Side-chain swaps in a minibinder for a putative FMN-binding regulator

The target is a putative FMN-binding negative transcriptional regulator from Actinomycetes.

Target sequence: MLIHPWDAAIDDDEWRGWLHTTDRFGVLAVNNTDPLQAPIVVPTHFTVAEKDILIHLARPNPVWVHLHAATEVRLVVTGDYAFIPGHWRSKDGDPVEKGVPTSYYATVQFVCQPTVVDDPAAKAAILDAQLADFQPEGKHVGVDDEPYQRMLPGIRGLRLAIVRVDAKFKYDDNKPVTQRERTIAELGRRSRGLDGAVASQQRRRLHDVGDWNNRRRAT

Starting binder: SAPDRVADEIFAIARKHNVELHAFARETTDPDDRAAIREFAAKQVEIITLIITGEVSTLEELEALKKRAQALYDDLKRDVARRRRARQ

Modelled complex:
Amino acid sequence: MLIHPWDAAIDDDEWRGWLHTTDRFGVLAVNNTDPLQAPIVVPTHFTVAEKDILIHLARPNPVWVHLHAATEVRLVVTGDYAFIPGHWRSKDGDPVEKGVPTSYYATVQFVCQPTVVDDPAAKAAILDAQLADFQPEGKHVGVDDEPYQRMLPGIRGLRLAIVRVDAKFKYDDNKPVTQRERTIAELGRRSRGLDGAVASQQRRRLHDVGDWNNRRRAT
Amino acid sequence: SAPDRVADEIFAIARKHNVELHAFARETTDPDDRAAIREFAAKQVEIITLIITGEVSTLEELEALKKRAQALYDDLKRDVARRRRARQ
Repeated sequence: MLIHPWDAAIDDDEWRGWLHTTDRFGVLAVNNTDPLQAPIVVPTHFTVAEKDILIHLARPNPVWVHLHAATEVRLVVTGDYAFIPGHWRSKDGDPVEKGVPTSYYATVQFVCQPTVVDDPAAKAAILDAQLADFQPEGKHVGVDDEPYQRMLPGIRGLRLAIVRVDAKFKYDDNKPVTQRERTIAELGRRSRGLDGAVASQQRRRLHDVGDWNNRRRAT
Repeated sequence: SAPDRVADEIFAIARKHNVELHAFARETTDPDDRAAIREFAAKQVEIITLIITGEVSTLEELEALKKRAQALYDDLKRDVARRRRARQ
């Protein structure tokens, strides 16, 4: 993934904070044991716990064979996406037709070392952590009760030890404040799909990153 | 347990061979060598599947399977080297 210096996360708190606002539904990518075939991809809920990612998958999932042979895997979450028309992005003083379109988005990619979890108590702990993450209101029985105890043999757990996090916030932070304020305003007017969330992210980055091209570097 | 430790060793062998196989595949254009890569991968899947399903589960069975797993990539390399000599 290409990450320009001005698209990079400020720190770990930024991508952790953004991730918490997502549904934590991502794509697990696993190299095929046959290198002449495409990788295996699995859409899944995931839970981040300090240095690990916790997942459970159905035992029949075809990914398990490939996970046992994998040294590293990648988990990707992408969101807060909008298409930005070129005529919103022209330089001050240029005709609007000279602006170039782009896509705004946030994404986090984890590079991880996988461990398959088969111990019943450890699988139950993964389910418990995921229930707490996705259903914080409760309204469920404990994982040591039915129906969860009957379901445990039908799943396998997956623990991903986080080796690296690649985070990208692509909201034009190398552009002048006036251009960024214009795109924020246009997103508010268009108000389609995720435009509101995108405007919120760009406004946050405008405040937190400020002017990437400071006066020293511009001279 | 001892059987669980041997199973984990087989998975570690598979991970090592998988890294080497991907490197080899990036450089390989010969159709017979590419067919050998696919055959190796199918045998590796078979070995892992026997463990996951519990069809191979005793220490003695797992130790024999481990020897088979260890030889798998060496057999591939030997087969490829033989074909390359024949193409000189």

All structures and binding effects described here are computed predictions, not laboratory measurements.

1. What does swapping His22 to Tyr in the binder's first helix do? Prediction: the variant binds better and becomes the working design. Like histidine, tyrosine hydrogen-bonds to the backbone of target Asn32 and rests against Pro35, but it also reaches Asn31. Binder Val45 picks up target Thr33, while binder Ile52 loses target Val65. The larger ring may fit this target loop more fully.

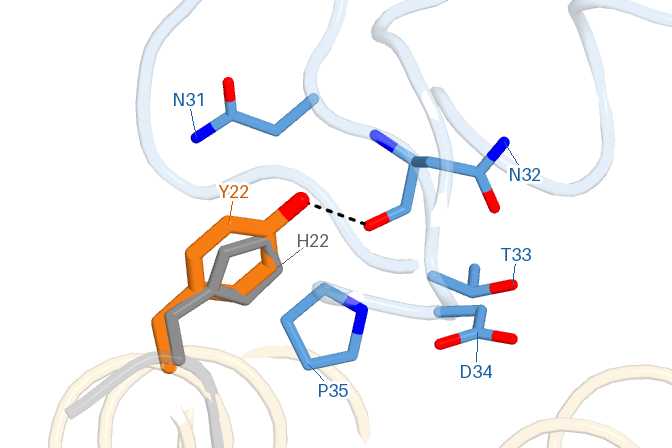
His22 to Tyr beside target Asn31, Asn32 and Pro35, with the old side chain gray, the new one orange and target residues blue. Dashes in these pictures mark polar contacts in a single prediction; the text counts only contacts that most of the models share.

2. How does Tyr22 to Val fare alongside Gln44 to Lys? Prediction: affinity decreases sharply. Valine loses tyrosine's hold on target Asn31, Asn32 and Pro35, while Lys44, like the glutamine, only grazes the target. Losing the ring is the likelier cause, though the swaps are not separated. Both are dropped.

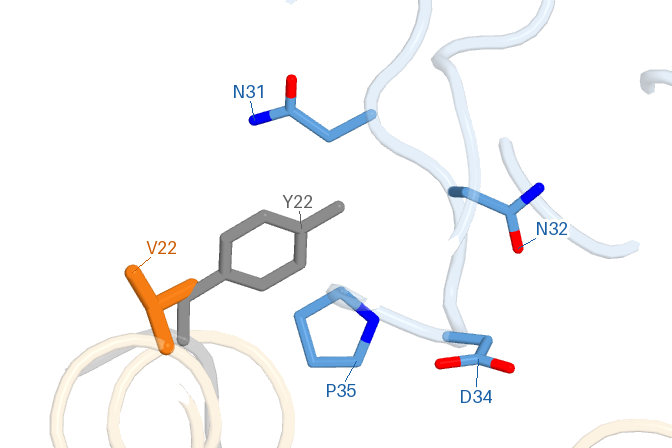
Tyr22 to Val, with target Asn31, Asn32 and Pro35.

3. What about Tyr22 to Asn with Arg38 to Gln? Prediction: this is a poorer binder, and Tyr22 and Arg38 stay. Asn22 only brushes target Pro35 and lacks the backbone hydrogen bond. On the second helix, Gln38 keeps contact with target Leu36 and adds a hydrogen bond to Asp34, apparently too little to make up for the missing ring.

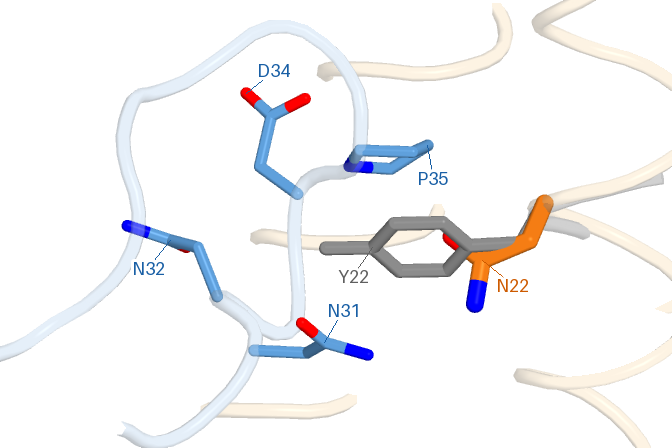
Tyr22 to Asn, with target Asn31, Asn32 and Pro35.

4. What follows from Ile37 to Glu in the second helix? Prediction: the variant binds worse and is set aside. Isoleucine lies against target Pro35 and Leu36, whereas glutamate scarcely reaches Leu36. A charged group is probably a poor substitute beside these nonpolar residues.

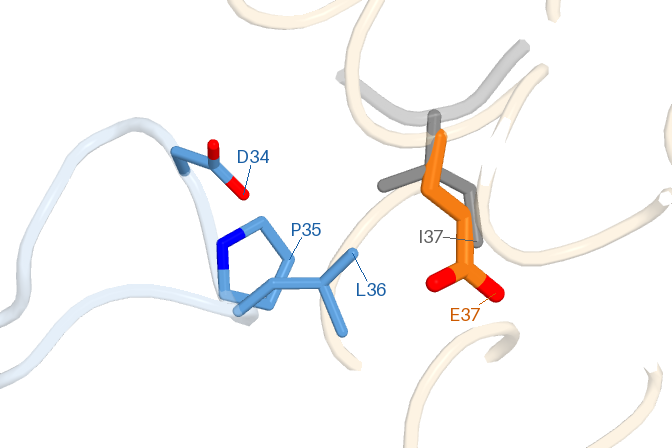
Ile37 to Glu, with target Asp34, Pro35 and Leu36.

5. Does Ala36 to Ser, one position earlier in the binder, matter? Prediction: affinity is essentially unchanged, so alanine stays. Neither side chain has a steady target contact, which may explain why the hydroxyl is tolerated. Binder Ile52 gains contact with target Trp64 and Val65, with no evident benefit.

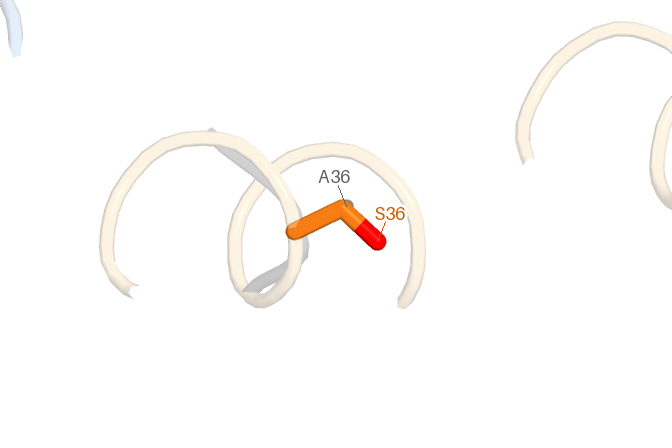
Ala36 to Ser, with no target residue near enough to draw.

6. What happens with Arg15 to Asn in the first helix? Prediction: affinity decreases, and the swap is not kept. Arginine lies against target Ala69 and Ala70. Asparagine still touches Ala69 and hydrogen-bonds to both alanine backbones and to Thr71. The added bonds do not explain the result; arginine's long side chain may simply cover these small residues better.

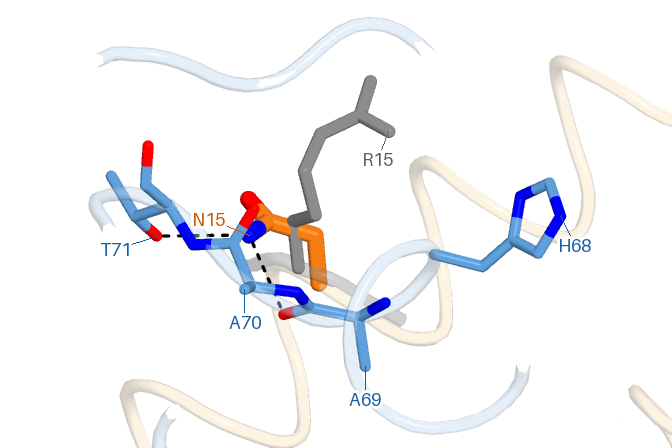
Arg15 to Asn, with target Ala69, Ala70 and Thr71.

7. How do Val45 to Gln and Ile48 to Leu fare together in the second helix? Prediction: the variant binds about as well, leaving the working design unchanged. Both positions still meet target Val65, although 45 loses target Thr33 and 48 loses target His68. Binder Arg15 gains a hydrogen bond to the His68 backbone and binder Ile52 regains Val65, which may compensate.

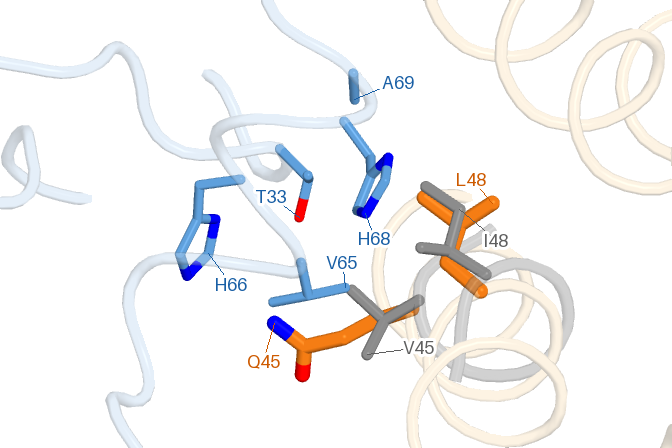
Val45 to Gln and Ile48 to Leu, with target Thr33, Val65 and His68.

8. What is the effect of Ala14 to Leu with Arg34 to Val? Prediction: the pair makes a poorer binder and is discarded. Ala14 lightly touches target Ala69, but leucine finds no steady contact. Binder position 34 still meets target Leu36, and binder Arg38 gains a salt bridge to target Asp34. These contacts do not show which swap is costly.

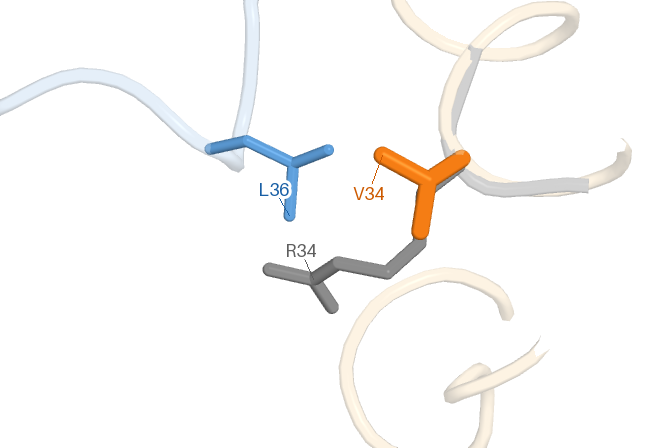
Arg34 to Val, with target Leu36.

9. What does Ile48 to Gln do alone? Prediction: the variant binds far worse, so isoleucine stays. Glutamine still touches target Val65 and hydrogen-bonds to its backbone, but loses target His68. Leucine also lost His68 in variant 7 without an overall penalty, so the likelier problem is a polar amide at a site suited to hydrocarbon.

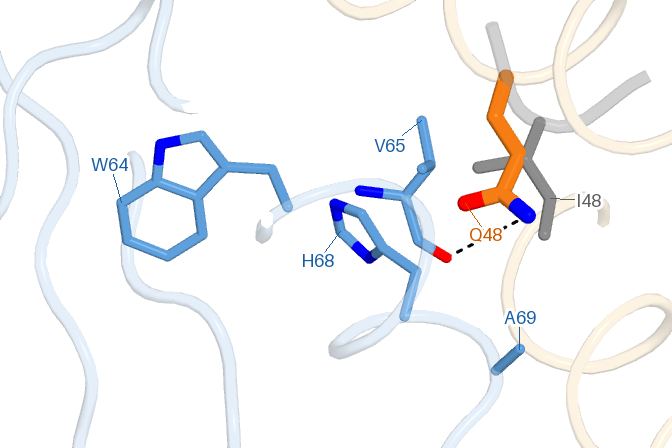
Ile48 to Gln, with target Trp64, Val65 and His68.

10. How does Arg15 to Glu combine with Ala41 to Val? Prediction: affinity decreases steeply, and neither swap is kept. In the working design, Arg15 meets target Ala69 and Ala70, and Ala41 sits against target Asp34. The variant has no reliably modelled binding position, so its contacts cannot be read. Charge reversal at 15, crowding at 41, or both could be responsible.

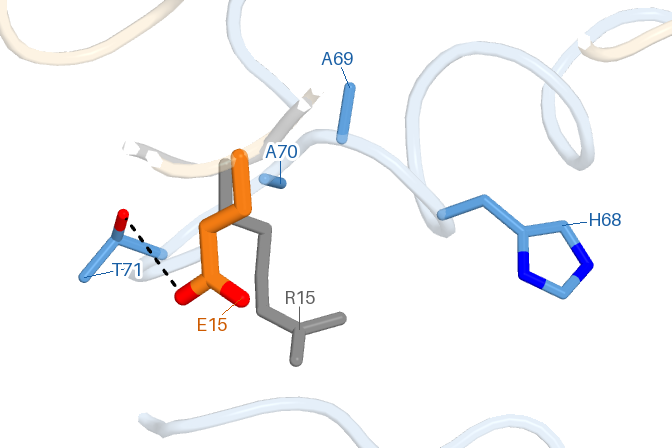
Arg15 to Glu, with target His68, Ala69, Ala70 and Thr71.

11. What if Asn18 to Thr accompanies Tyr22 to His in the first helix? Prediction: affinity stays about level, and the working design stands. Histidine makes tyrosine's contacts with target Asn31, Asn32 and Pro35, while Thr18, much like asparagine, skims target Thr33 and Ala69. Since histidine trailed tyrosine in variant 1, threonine may be making up the difference.

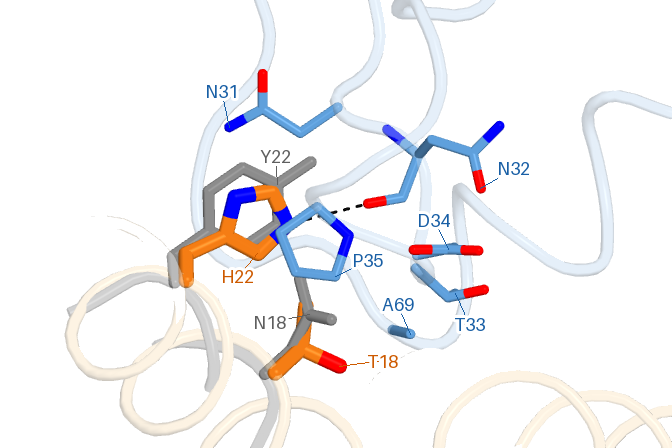
Tyr22 to His and Asn18 to Thr, with target Asn31, Asn32, Thr33, Pro35 and Ala69.

12. What about Asn18 to Thr with Tyr73 to Leu in the third helix? Prediction: affinity increases, and both swaps enter the working design. Thr18 again only skims target Thr33 and Ala69, and neither residue at 73 has a steady target contact. Binder Ile52 gains target Trp64 and Val65, but that also happened in variants 4 and 5 without a predicted gain. The contacts leave the improvement unexplained, and neither swap can take sole credit.

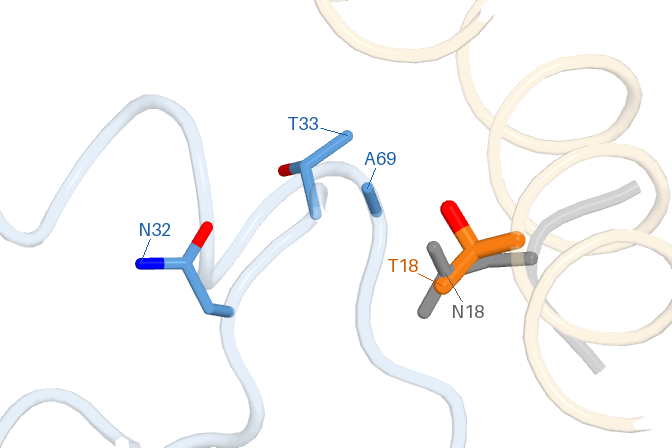
Asn18 to Thr, with target Asn32, Thr33 and Ala69.

13. How do Phe11 to Trp and Arg38 to Phe fare? Prediction: the variant binds worse and is not carried forward. Tryptophan keeps phenylalanine's contact with target His68, but Phe38 gives up target Leu36 and only grazes Asp34. Losing Leu36 is a plausible cause, although the bulkier ring at 11 may contribute.

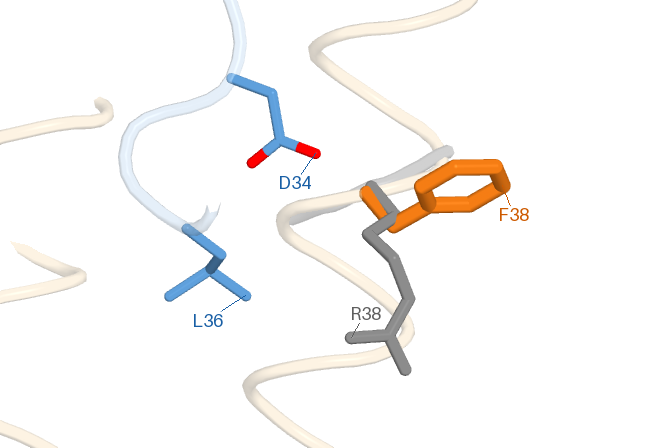
Arg38 to Phe, with target Asp34 and Leu36.

14. What comes of the charge reversals Arg34 to Glu and Arg38 to Glu? Prediction: affinity hardly changes, and the arginines stay. Both glutamates still lie against target Leu36, even with Glu38 near the like charge of target Asp34. Contact through the side chains' carbon stems seems to matter more here than the charge at their tips.

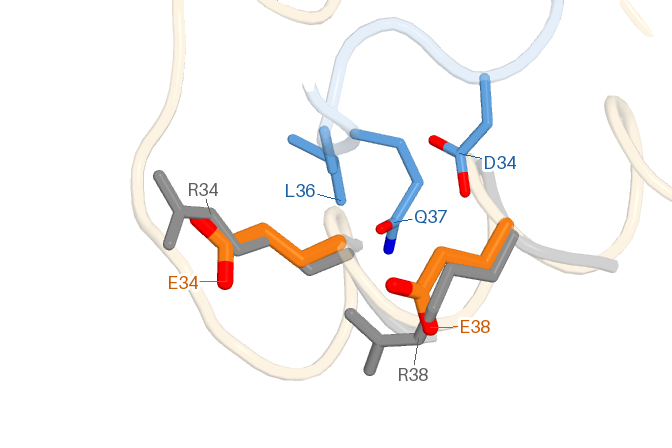
Arg38 to Glu and Arg34 to Glu, with target Asp34, Leu36 and Gln37.

15. What results from Phe11 to Thr with Ala41 to Gln? Prediction: this is a much poorer binder, and both swaps are dropped. The swaps remove the ring beside target His68 and enlarge the residue beside target Asp34, and no dependable bound arrangement emerges. As in variant 10, crowding at 41 is a suspect, but it is never tested alone.

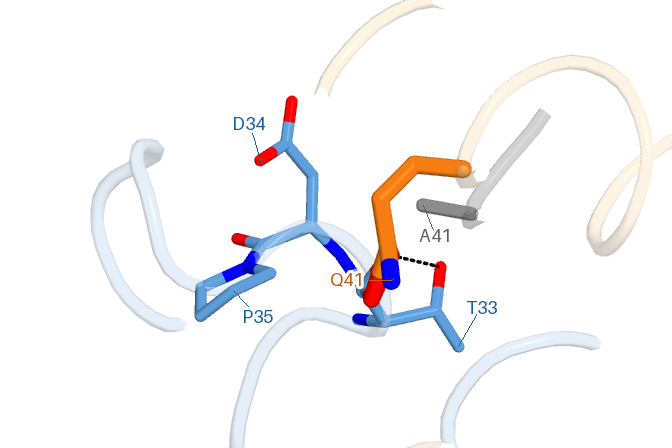
Ala41 to Gln, with target Thr33, Asp34 and Pro35.

The best design overall is variant 12, carrying His22 to Tyr, Asn18 to Thr and Tyr73 to Leu. Its interface is modelled with confidence, and it is predicted to bind far better than the starting binder.

Final binder: SAPDRVADEIFAIARKHTVELYAFARETTDPDDRAAIREFAAKQVEIITLIITGEVSTLEELEALKKRAQALLDDLKRDVARRRRARQ

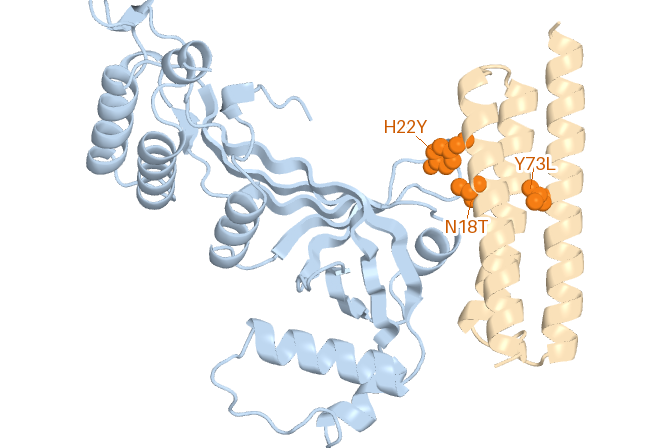
The final complex, with the target pale blue, the binder pale orange and side chains that differ from the start as orange spheres.

The predictions favor a binder that covers two target patches. At the loop from Asn31 to Leu36, they favor a ring at binder position 22 that packs and hydrogen-bonds to the backbone, tyrosine or possibly histidine, and nonpolar Ile37 against target Pro35 and Leu36. Binder Leu21 and Ala25 also cover Pro35, though neither is varied. Binder positions 34 and 38 accept long side chains of either charge that reach Leu36.

At the target stretch from Trp64 to Ala70, the predictions favor a branched hydrocarbon at binder position 48, flanked by Val45 and Ile52, and the long Arg15 over the target's alanines. With less certainty, they favor keeping binder Phe11 against target His68, small residues at binder positions 14 and 41, and the pairing of Thr18 with Leu73.

They argue against short side chains at 22, enlarging 41, and trading packing for polar groups at 15, 37 or 48. At 15 and 48, even new hydrogen bonds come with lower predicted affinity.